The nanobody covered a largely helical surface of its target, a PIN-family toxin from a toxin-antitoxin system of a Chlorobiales bacterium. This surface combined exposed aliphatic and aromatic side chains with several acidic ones. All structures and changes in binding described here were computed, and none was measured.

Target sequence: MKNYQIVVDTNVVISGVRSKDGASALLLERIGQANFTLNISIQLFLEYEEKLHEKTNLEKDEIEKLLAFIFGHATIYESVTRRRPLLSDADDEMIAELALEAKCDAIVTYNKRHFKEIEKFGIEVLNAKECLQQIGVIT

Starting nanobody, numbered sequentially rather than by an antibody scheme: QVQLQESGGGLVQPGGSLRLSCAASGSISGMKALGWYRQPPGKQREWVATILRGGLTAYADSVKGRFAISRDNAKNTVYLQMNDLKPEDTAVYYCNAYTRRSESWGQGTQVTVSS

Here is the predicted structure of the unmutated complex.
């Protein structure tokens, strides 16, 4: 049974690590539970790894544990690169194409303006708090 | 850019086994992710399995428990052991390697599962 399908932009992952009491952290904690399905590509996953090393104080083994957790609970798709670009930024385009390929309900991001053009395809663009509200975890 | 070449495909009966190999033209020890994808007849290419540089593996639900990915860094080779093969496993199988900014694909090897 397919539940609420999301793609999570790297900035939400970074925010969740850097602020343990925030909505991003709660969303990350819920990965693998029945509220939603996280969709990734290998390229997005490797961006998570790169940015966790660049932008957080986590040790290497902590990053490896977080990545293993994500990898073990996510649905993985091939990155689709043959489409005409919808967005100008290549990293944003990667996320948008993944969301389209996986037929996601939402992209979860703190850079909503970057994804405005994707909403016409029936994909919501939410921050972490809005996503948690949508899936009934918070009010 | 590394070159990848798959081998080991063929015709097999349902329930049978095959082992695919993917030989790389250079070192694979620095590749962050190595994987197998497949393209069934008339369908888009789909993910099968990935092995990360640290050894963590993941599999598509359709192959969990039947397929095993491994790597031999000394031989610069990635393997896919396929057991209990089913007709729906029929596809061209592609090997792939990532370094975050760079992606290499093999040419593919045909696997056909038919009685």
């Amino acid at each position: 049974m397919k539940n609420y399908q999301i793609v999570v932009d790297t900035n939400v992952v970074i925010s969740g690590v850097r602020s343990k009491d925030g909505a991003s952290a709660l969303l990350l904690e819920r990965i693998g539970q029945a509220n939603f399905t996280l969709n990734i590509s290998i390229q997005l996953f490797l961006e998570y790894e790169e940015k966790l090393h660049e932008k957080t104080n986590l040790e290497k083994d902590e990053i490896e544990k977080l990545l293993a957790f994500i990898f073990g609970h996510a649905t993985i798709y091939e990155s689709v690169t043959r489409r005409r670009p919808l967005l100008s930024d290549a990293d944003d385009e990667m996320i948008a194409e993944l969301a389209l390929e996986a037929k996601c309900d939402a992209i979860v991001t703190y850079n909503k303006r970057h994804f405005k053009e994707i909403e016409k395809f029936g994909i919501e663009v939410l921050n972490a708090k809005e996503c948690l509200q949508q899936i009934g975890v918070i009010t | 850019q590394v070159q990848l070449q798959e081998s080991g495909g063929g015709l097999v009966q349902p329930g049978g086994s095959l082992r695919l190999s993917c030989a790389a033209s250079g070192s694979i020890s620095g590749m962050k992710a190595l994987g197998w994808y497949r393209q069934p007849p008339g369908k888009q290419r789909e993910w099968v399995a990935t092995i990360l540089r640290g050894g963590l593996t993941a599999y598509a639900d359709s192959v969990k428990g039947r397929f095993a990915i491994s790597r031999d860094n000394a031989k610069n080779t990635v393997y896919l052991q396929m057991n209990d093969l089913k007709p729906e496993d029929t596809a061209v199988y592609y090997c792939n390697a990532y370094t975050r900014r760079s992606e290499s694909w093999g040419q593919g090897t045909q696997v056909t599962v038919s009685s």

Initially, Thr50, Leu52, Leu56 and Ala58 of CDR2 surrounded target Phe71. In CDR3, Tyr98 lay against target Ile42, Gln43 and Leu46, and Arg100 paired with target Glu50. Each design was built on and compared with the best so far, termed the reference.

What L56A/Y98L did was sharply reduce predicted binding. The mutations shortened the leucine covering target Ala68 and Phe71 and removed the ring covering target Ile42, Gln43 and Leu46. Lost hydrophobic burial was a plausible cause, but the design could not be placed reliably on the target.

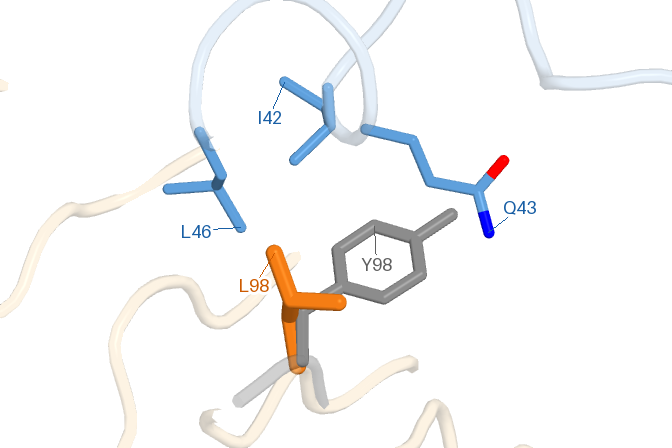
Y98L superposed on the reference pose near Ile42, Gln43 and Leu46, with the old side chain gray, the new one orange and target residues blue. Only one of the repeated predictions is pictured each time, with dashes for its possible hydrogen bonds; the text goes by what most predictions agree on, which may be fewer bonds.

The affinity of A33N/R100A was predicted to sink far below the reference. Binder Ala33 had only grazed target Ile42, whereas Arg100 had formed a salt bridge with target Glu50 that alanine could not make. No dependable binding geometry emerged, and either mutation could have been responsible.

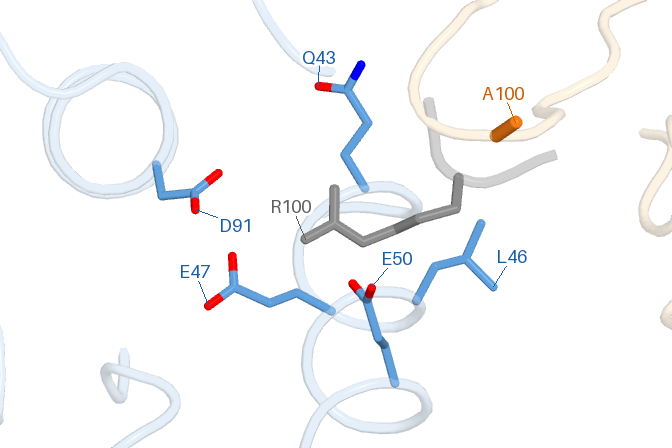
R100A superposed on the reference pose, with target Glu47, Glu50 and Asp91.

All told, R53S/G55D bound more strongly in the prediction and became the reference. Neither original residue had made a persistent contact; Ser53 now brushed target Glu49, and Asp55 remained unengaged. The nanobody shifted, however, so that its Tyr37 hydrogen-bonded to target Glu78 and its Trp47 rested on the same glutamate. The benefit may therefore have been indirect.

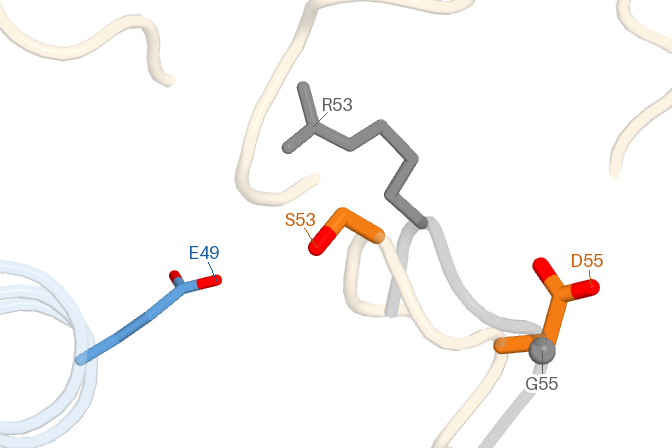
R53S/G55D, shown with target Glu49.

L52I/Y98R helped predicted binding and was carried forward. Ile52 kept the leucine's contacts with target Ile42, Phe45 and Phe71. Arg98 gave up the tyrosine's packing on target Ile42 and retained that on Leu46, while adding a hydrogen bond to Gln43 and a salt bridge to Glu78. Binder Arg100 also gained a backbone hydrogen bond to target Gln43, though it approached the like-charged Lys51. A long, cationic side chain at position 98 plausibly suited this polar border of the hydrophobic patch, but its effect was not isolated.

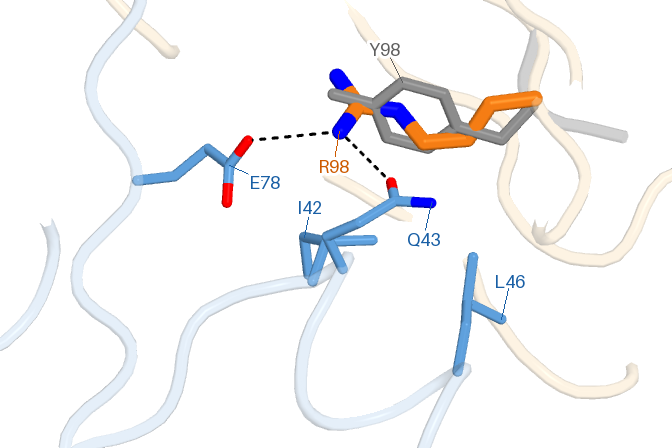
Y98R among target Ile42, Gln43, Leu46 and Glu78.

In essence, T57L/R101Y left predicted binding as it was, and the reference stood. Leu57, like the threonine, only skimmed target Phe71. Tyr101 replaced a salt bridge to target Glu50 with a hydrogen bond and packing, apparently an even exchange.

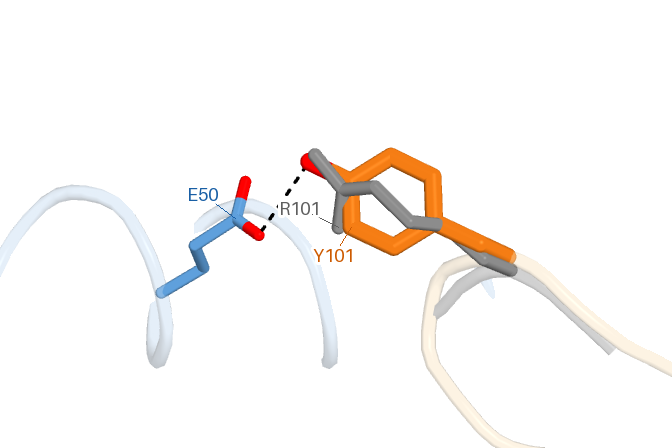
R101Y beside target Glu50.

The computed affinity of S53I/R98Y fell below the reference. The restored tyrosine lay on target Ile42, Gln43 and Leu46, but the Glu78 salt bridge disappeared, as did the hydrogen bonds from binder residues 98 and 100 to Gln43. Target Glu49 gained packing from binder Ile53 and a salt bridge from binder Lys32, which seemingly did not compensate.

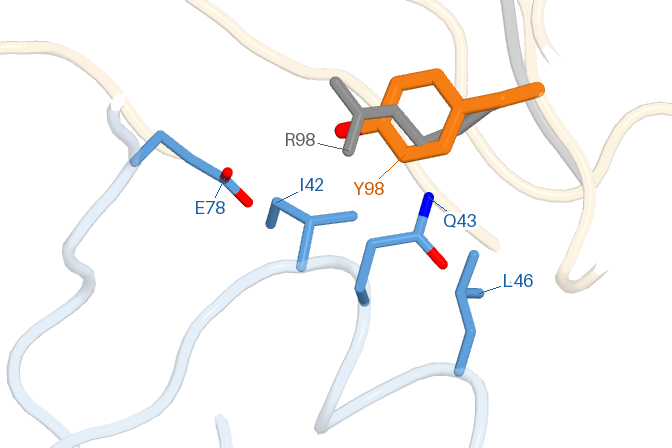
R98Y with target Ile42, Gln43, Leu46 and Glu78.

Overall, R98S/T99N was predicted to bind about as well as the reference and was not retained. Both new residues touched the target only lightly, and the salt bridge to target Glu78 and hydrogen bonds to Gln43 were lost. The contacts did not explain this tolerance, which cautioned against regarding Arg98 as essential.

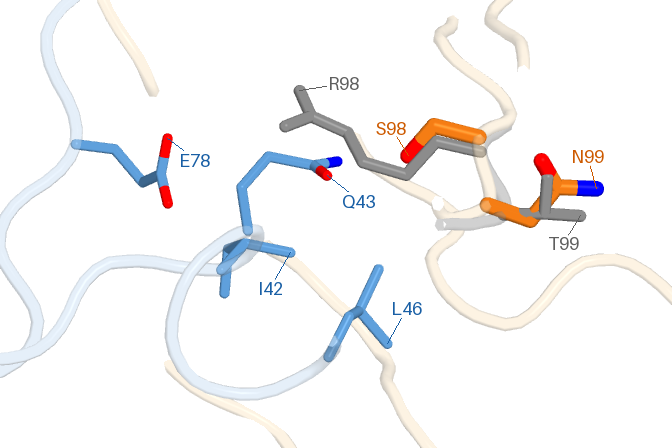
R98S/T99N near target Gln43, Leu46 and Glu78.

As for A58Q/R100K, it severely hurt predicted binding. Lys100 preserved the salt bridges to target Glu50 and Asp91 and added one to Glu47, but lost the arginine's packing on Leu46 and Glu50. Gln58 stayed against target Phe71, while both it and binder Trp47 left target Ile76. A larger polar residue may have fitted this apolar surface poorly, although the lysine could also have contributed.

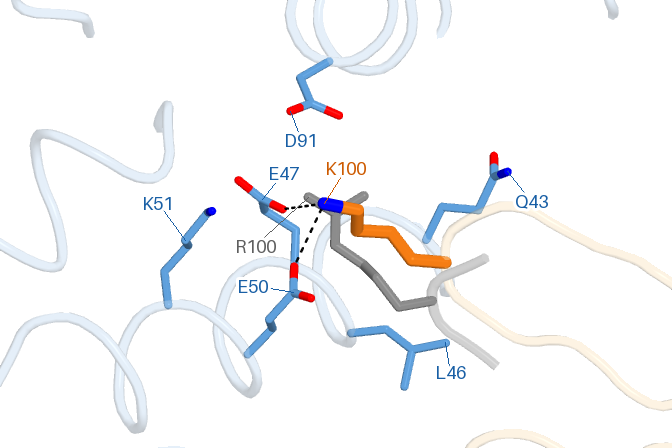
R100K among target Glu47, Glu50, Lys51 and Asp91.

The effect of L56R/A58I was to reduce predicted binding greatly. Arg56 still met target Phe45 and Phe71, traded Ala68 for Leu67, and reached Glu64 with a salt bridge and a hydrogen bond to its backbone. Ile58 added contacts with target Ile42 and Glu78, but the framework lost packing on target Ile76 and Val80. Charge beside the aromatic rings, or excess bulk beneath CDR2, may have cost more than the new contacts returned.

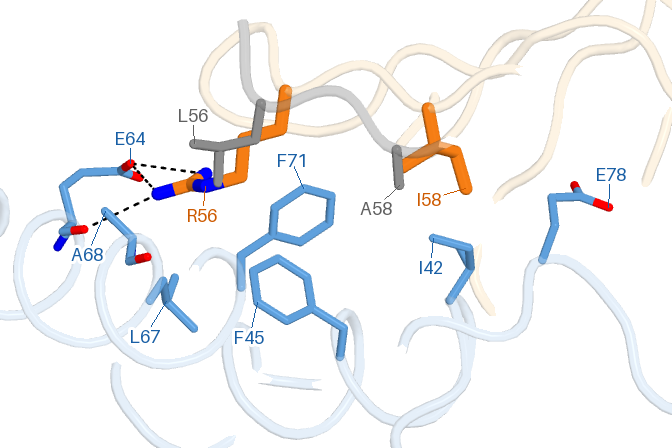
L56R/A58I with target Ile42, Phe45, Glu64, Leu67 and Phe71.

The affinity of T57L/R100G was expected to stay level with the reference, which was kept. Leu57 remained marginal to target Phe71. Gly100 merely grazed target Leu46, surrendering the arginine's packing and its salt bridges to Glu50 and Asp91. Relief of repulsion from target Lys51 may have offset part of this loss, but the contacts gave no full explanation.

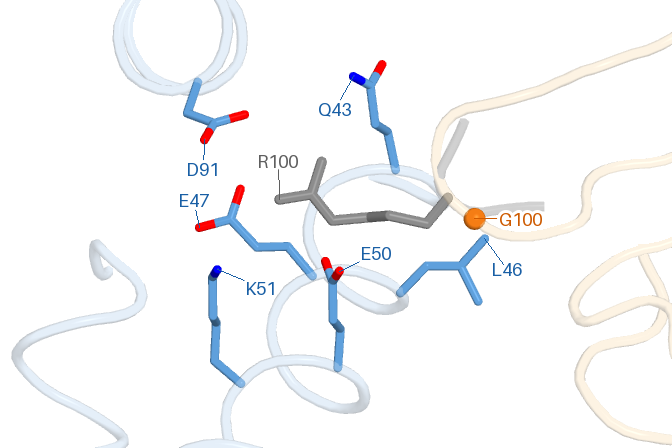
R100G near target Leu46, Glu50, Lys51 and Asp91.

Taken together, T50I/I52F gave much weaker modelled binding. Ile50 lay against target Ile42 as the threonine had, while Phe52 exchanged Ile42 for Leu46 and kept Phe45 and Phe71. Binder Leu56 lost its hold on target Phe71, and the framework left target Val80, suggesting that added bulk disturbed the neighbouring packing.

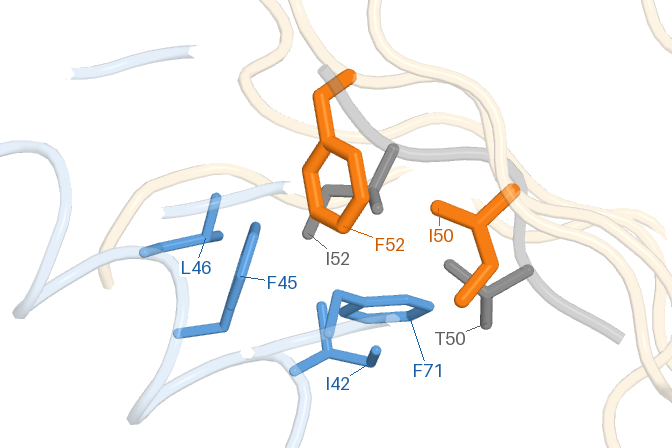
T50I/I52F against target Ile42, Phe45, Leu46 and Phe71.

In the case of S53D/R101T, predicted binding hardly changed, and the reference remained. Asp53 put a negative charge near target Glu49, which serine had only brushed, and Thr101 lost the salt bridge to target Glu50. Both changes looked unfavourable, so these charge interactions perhaps carried little weight.

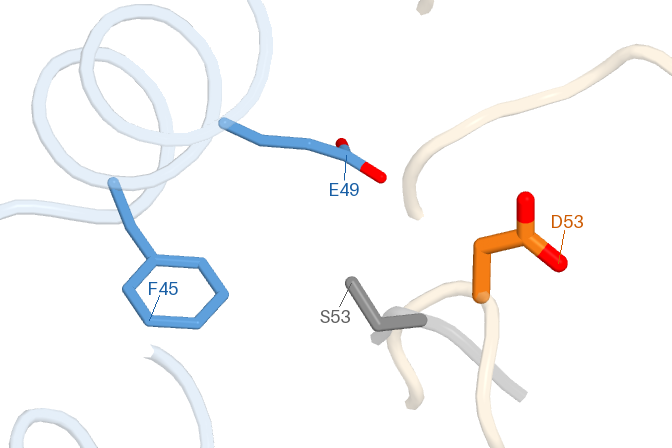
S53D beside target Phe45 and Glu49.

What T57S/R100S did was lower predicted binding. Residue 57 still only skimmed target Phe71, while Ser100 reduced the arginine's network with target Gln43, Leu46, Glu47, Glu50 and Asp91 to a faint contact with Glu50. Because glycine had been tolerated there alongside Leu57, this loss was an incomplete explanation, and the residue at 57 may have mattered.

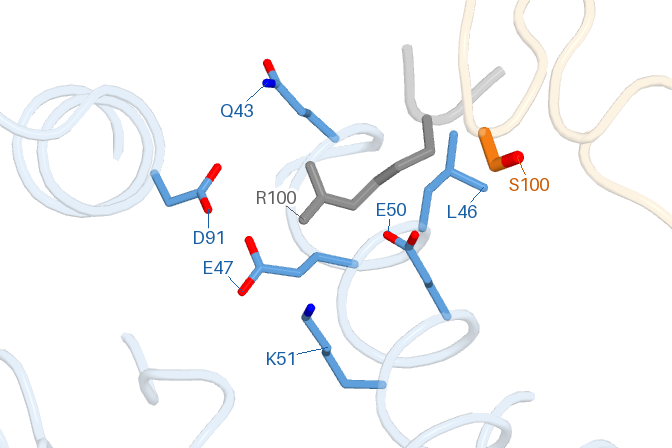
R100S with target Gln43, Glu47, Glu50 and Asp91.

The predicted affinity of M31Q/I52L rose above the reference, which this design replaced. Whereas Met31 had made no lasting contact, Gln31 lay against target Glu49 and Glu50, and binder Ser53 gained a hydrogen bond to Glu49. Leu52 kept the isoleucine's hydrophobic partners. Better polar coverage of the acidic helix may have outweighed the packing lost elsewhere on target Leu46 and Val80, although leucine's shape could also have helped.

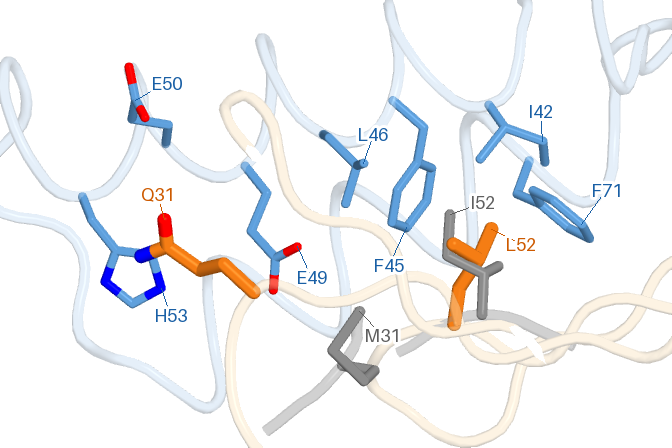
M31Q/I52L with target Ile42, Phe45, Glu49, Glu50 and Phe71.

On balance, T50H/A58V bound no differently in the model and was not adopted. Glancing contacts became firmer, His50 on target Ile42 and Val58 on target Phe71 and Ile76. Binder Leu52 lost target Ile42, however, so packing appeared to have been mostly redistributed.

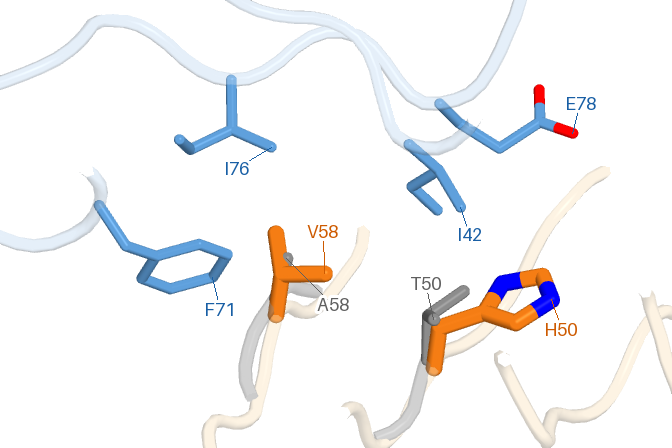
T50H/A58V near target Ile42, Phe71, Ile76 and Glu78.

L52E/S53L, for its part, greatly impaired predicted binding. Glu52 occupied the leucine's place against target Ile42, Phe45 and Phe71, where a carboxylate would presumably shed water without finding a partner. Leu53 lay on target Phe45 and Glu49 but could not supply serine's hydrogen bond, and binder Tyr37 parted from target Glu78.

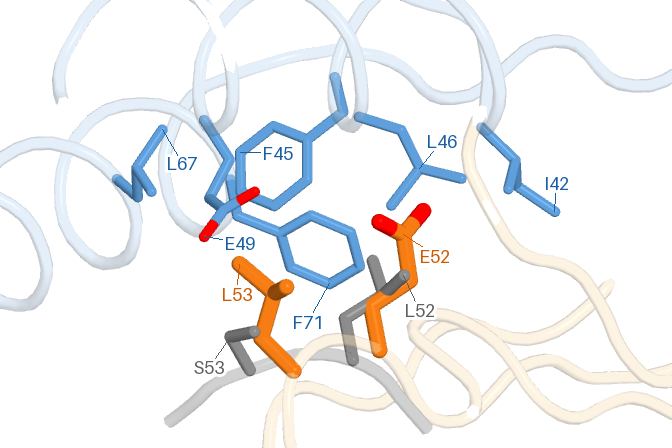
L52E/S53L among target Ile42, Phe45, Glu49 and Phe71.

The net effect of Q31F/L52F was to reduce predicted binding. Phe31 abandoned target Glu49 and Glu50, which also lost their bonds to binder Ser53 and Arg101, respectively. Phe52 added target Leu46 to the leucine's contacts, but the wider hydrophobic coverage apparently did not make up for withdrawal from the glutamates.

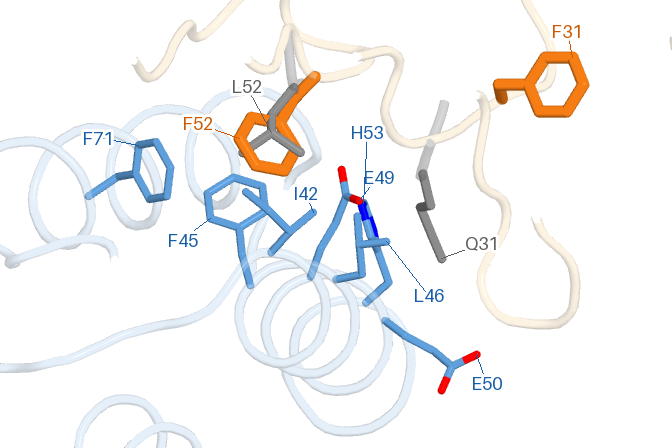
Q31F/L52F with target Phe45, Leu46, Glu49, Glu50 and Phe71.

The affinity of T57A/R100E was computed to drop below the reference. Ala57 stayed peripheral to target Phe71. Glu100 still touched target Glu50 but forfeited the salt bridges to Glu47, Glu50 and Asp91, an acidic cluster likely to repel it. Binder Gln31 and Ser53 also lost their interactions with target Glu49.

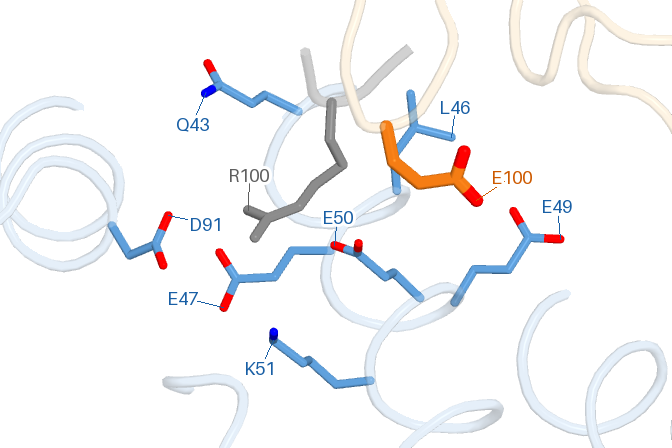
R100E among target Glu47, Glu50, Lys51 and Asp91.

The best design overall was thus M31Q/R53S/G55D/Y98R, with position 52 restored to leucine. Its interface was modelled with confidence, and it was predicted to bind far better than the starting nanobody.

Final sequence: QVQLQESGGGLVQPGGSLRLSCAASGSISGQKALGWYRQPPGKQREWVATILSGDLTAYADSVKGRFAISRDNAKNTVYLQMNDLKPEDTAVYYCNARTRRSESWGQGTQVTVSS

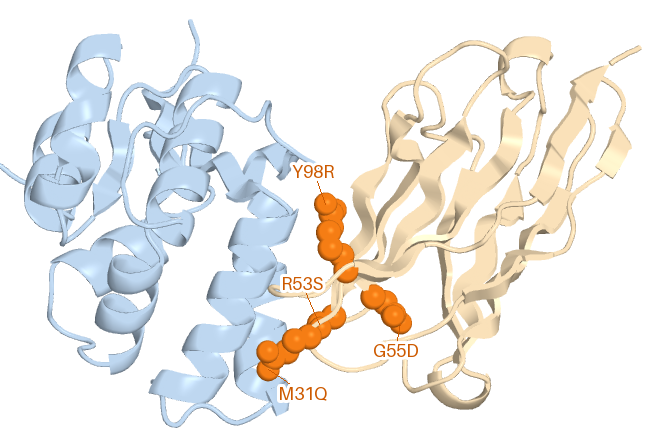
The final complex, with the target pale blue, the nanobody pale orange and the side chains that differ from the start as orange spheres.

The predictions favoured a compact aliphatic centre, with binder Leu52 and Leu56 covering target Ile42, Phe45, Ala68 and Phe71. Isoleucine was acceptable at 52, as was alanine or valine at 58. Around this centre they favoured polar partners for the target's acids: Gln31 and Ser53 at Glu49, Tyr37 and Arg98 at Glu78, and Arg100 among Glu47, Glu50 and Asp91. Each of these arginines was nevertheless dispensable in one design, and binder position 101 tolerated change.

Because mutations came in pairs, the preferences at single positions remained inferences. Within that limit, the predictions argued against charge at binder positions 52 and 56, phenylalanine at 52, alanine at 56, residues larger than valine at 58, and an acid at 100. Additional contacts generally did not pay when they came at the expense of existing packing or polar bonds.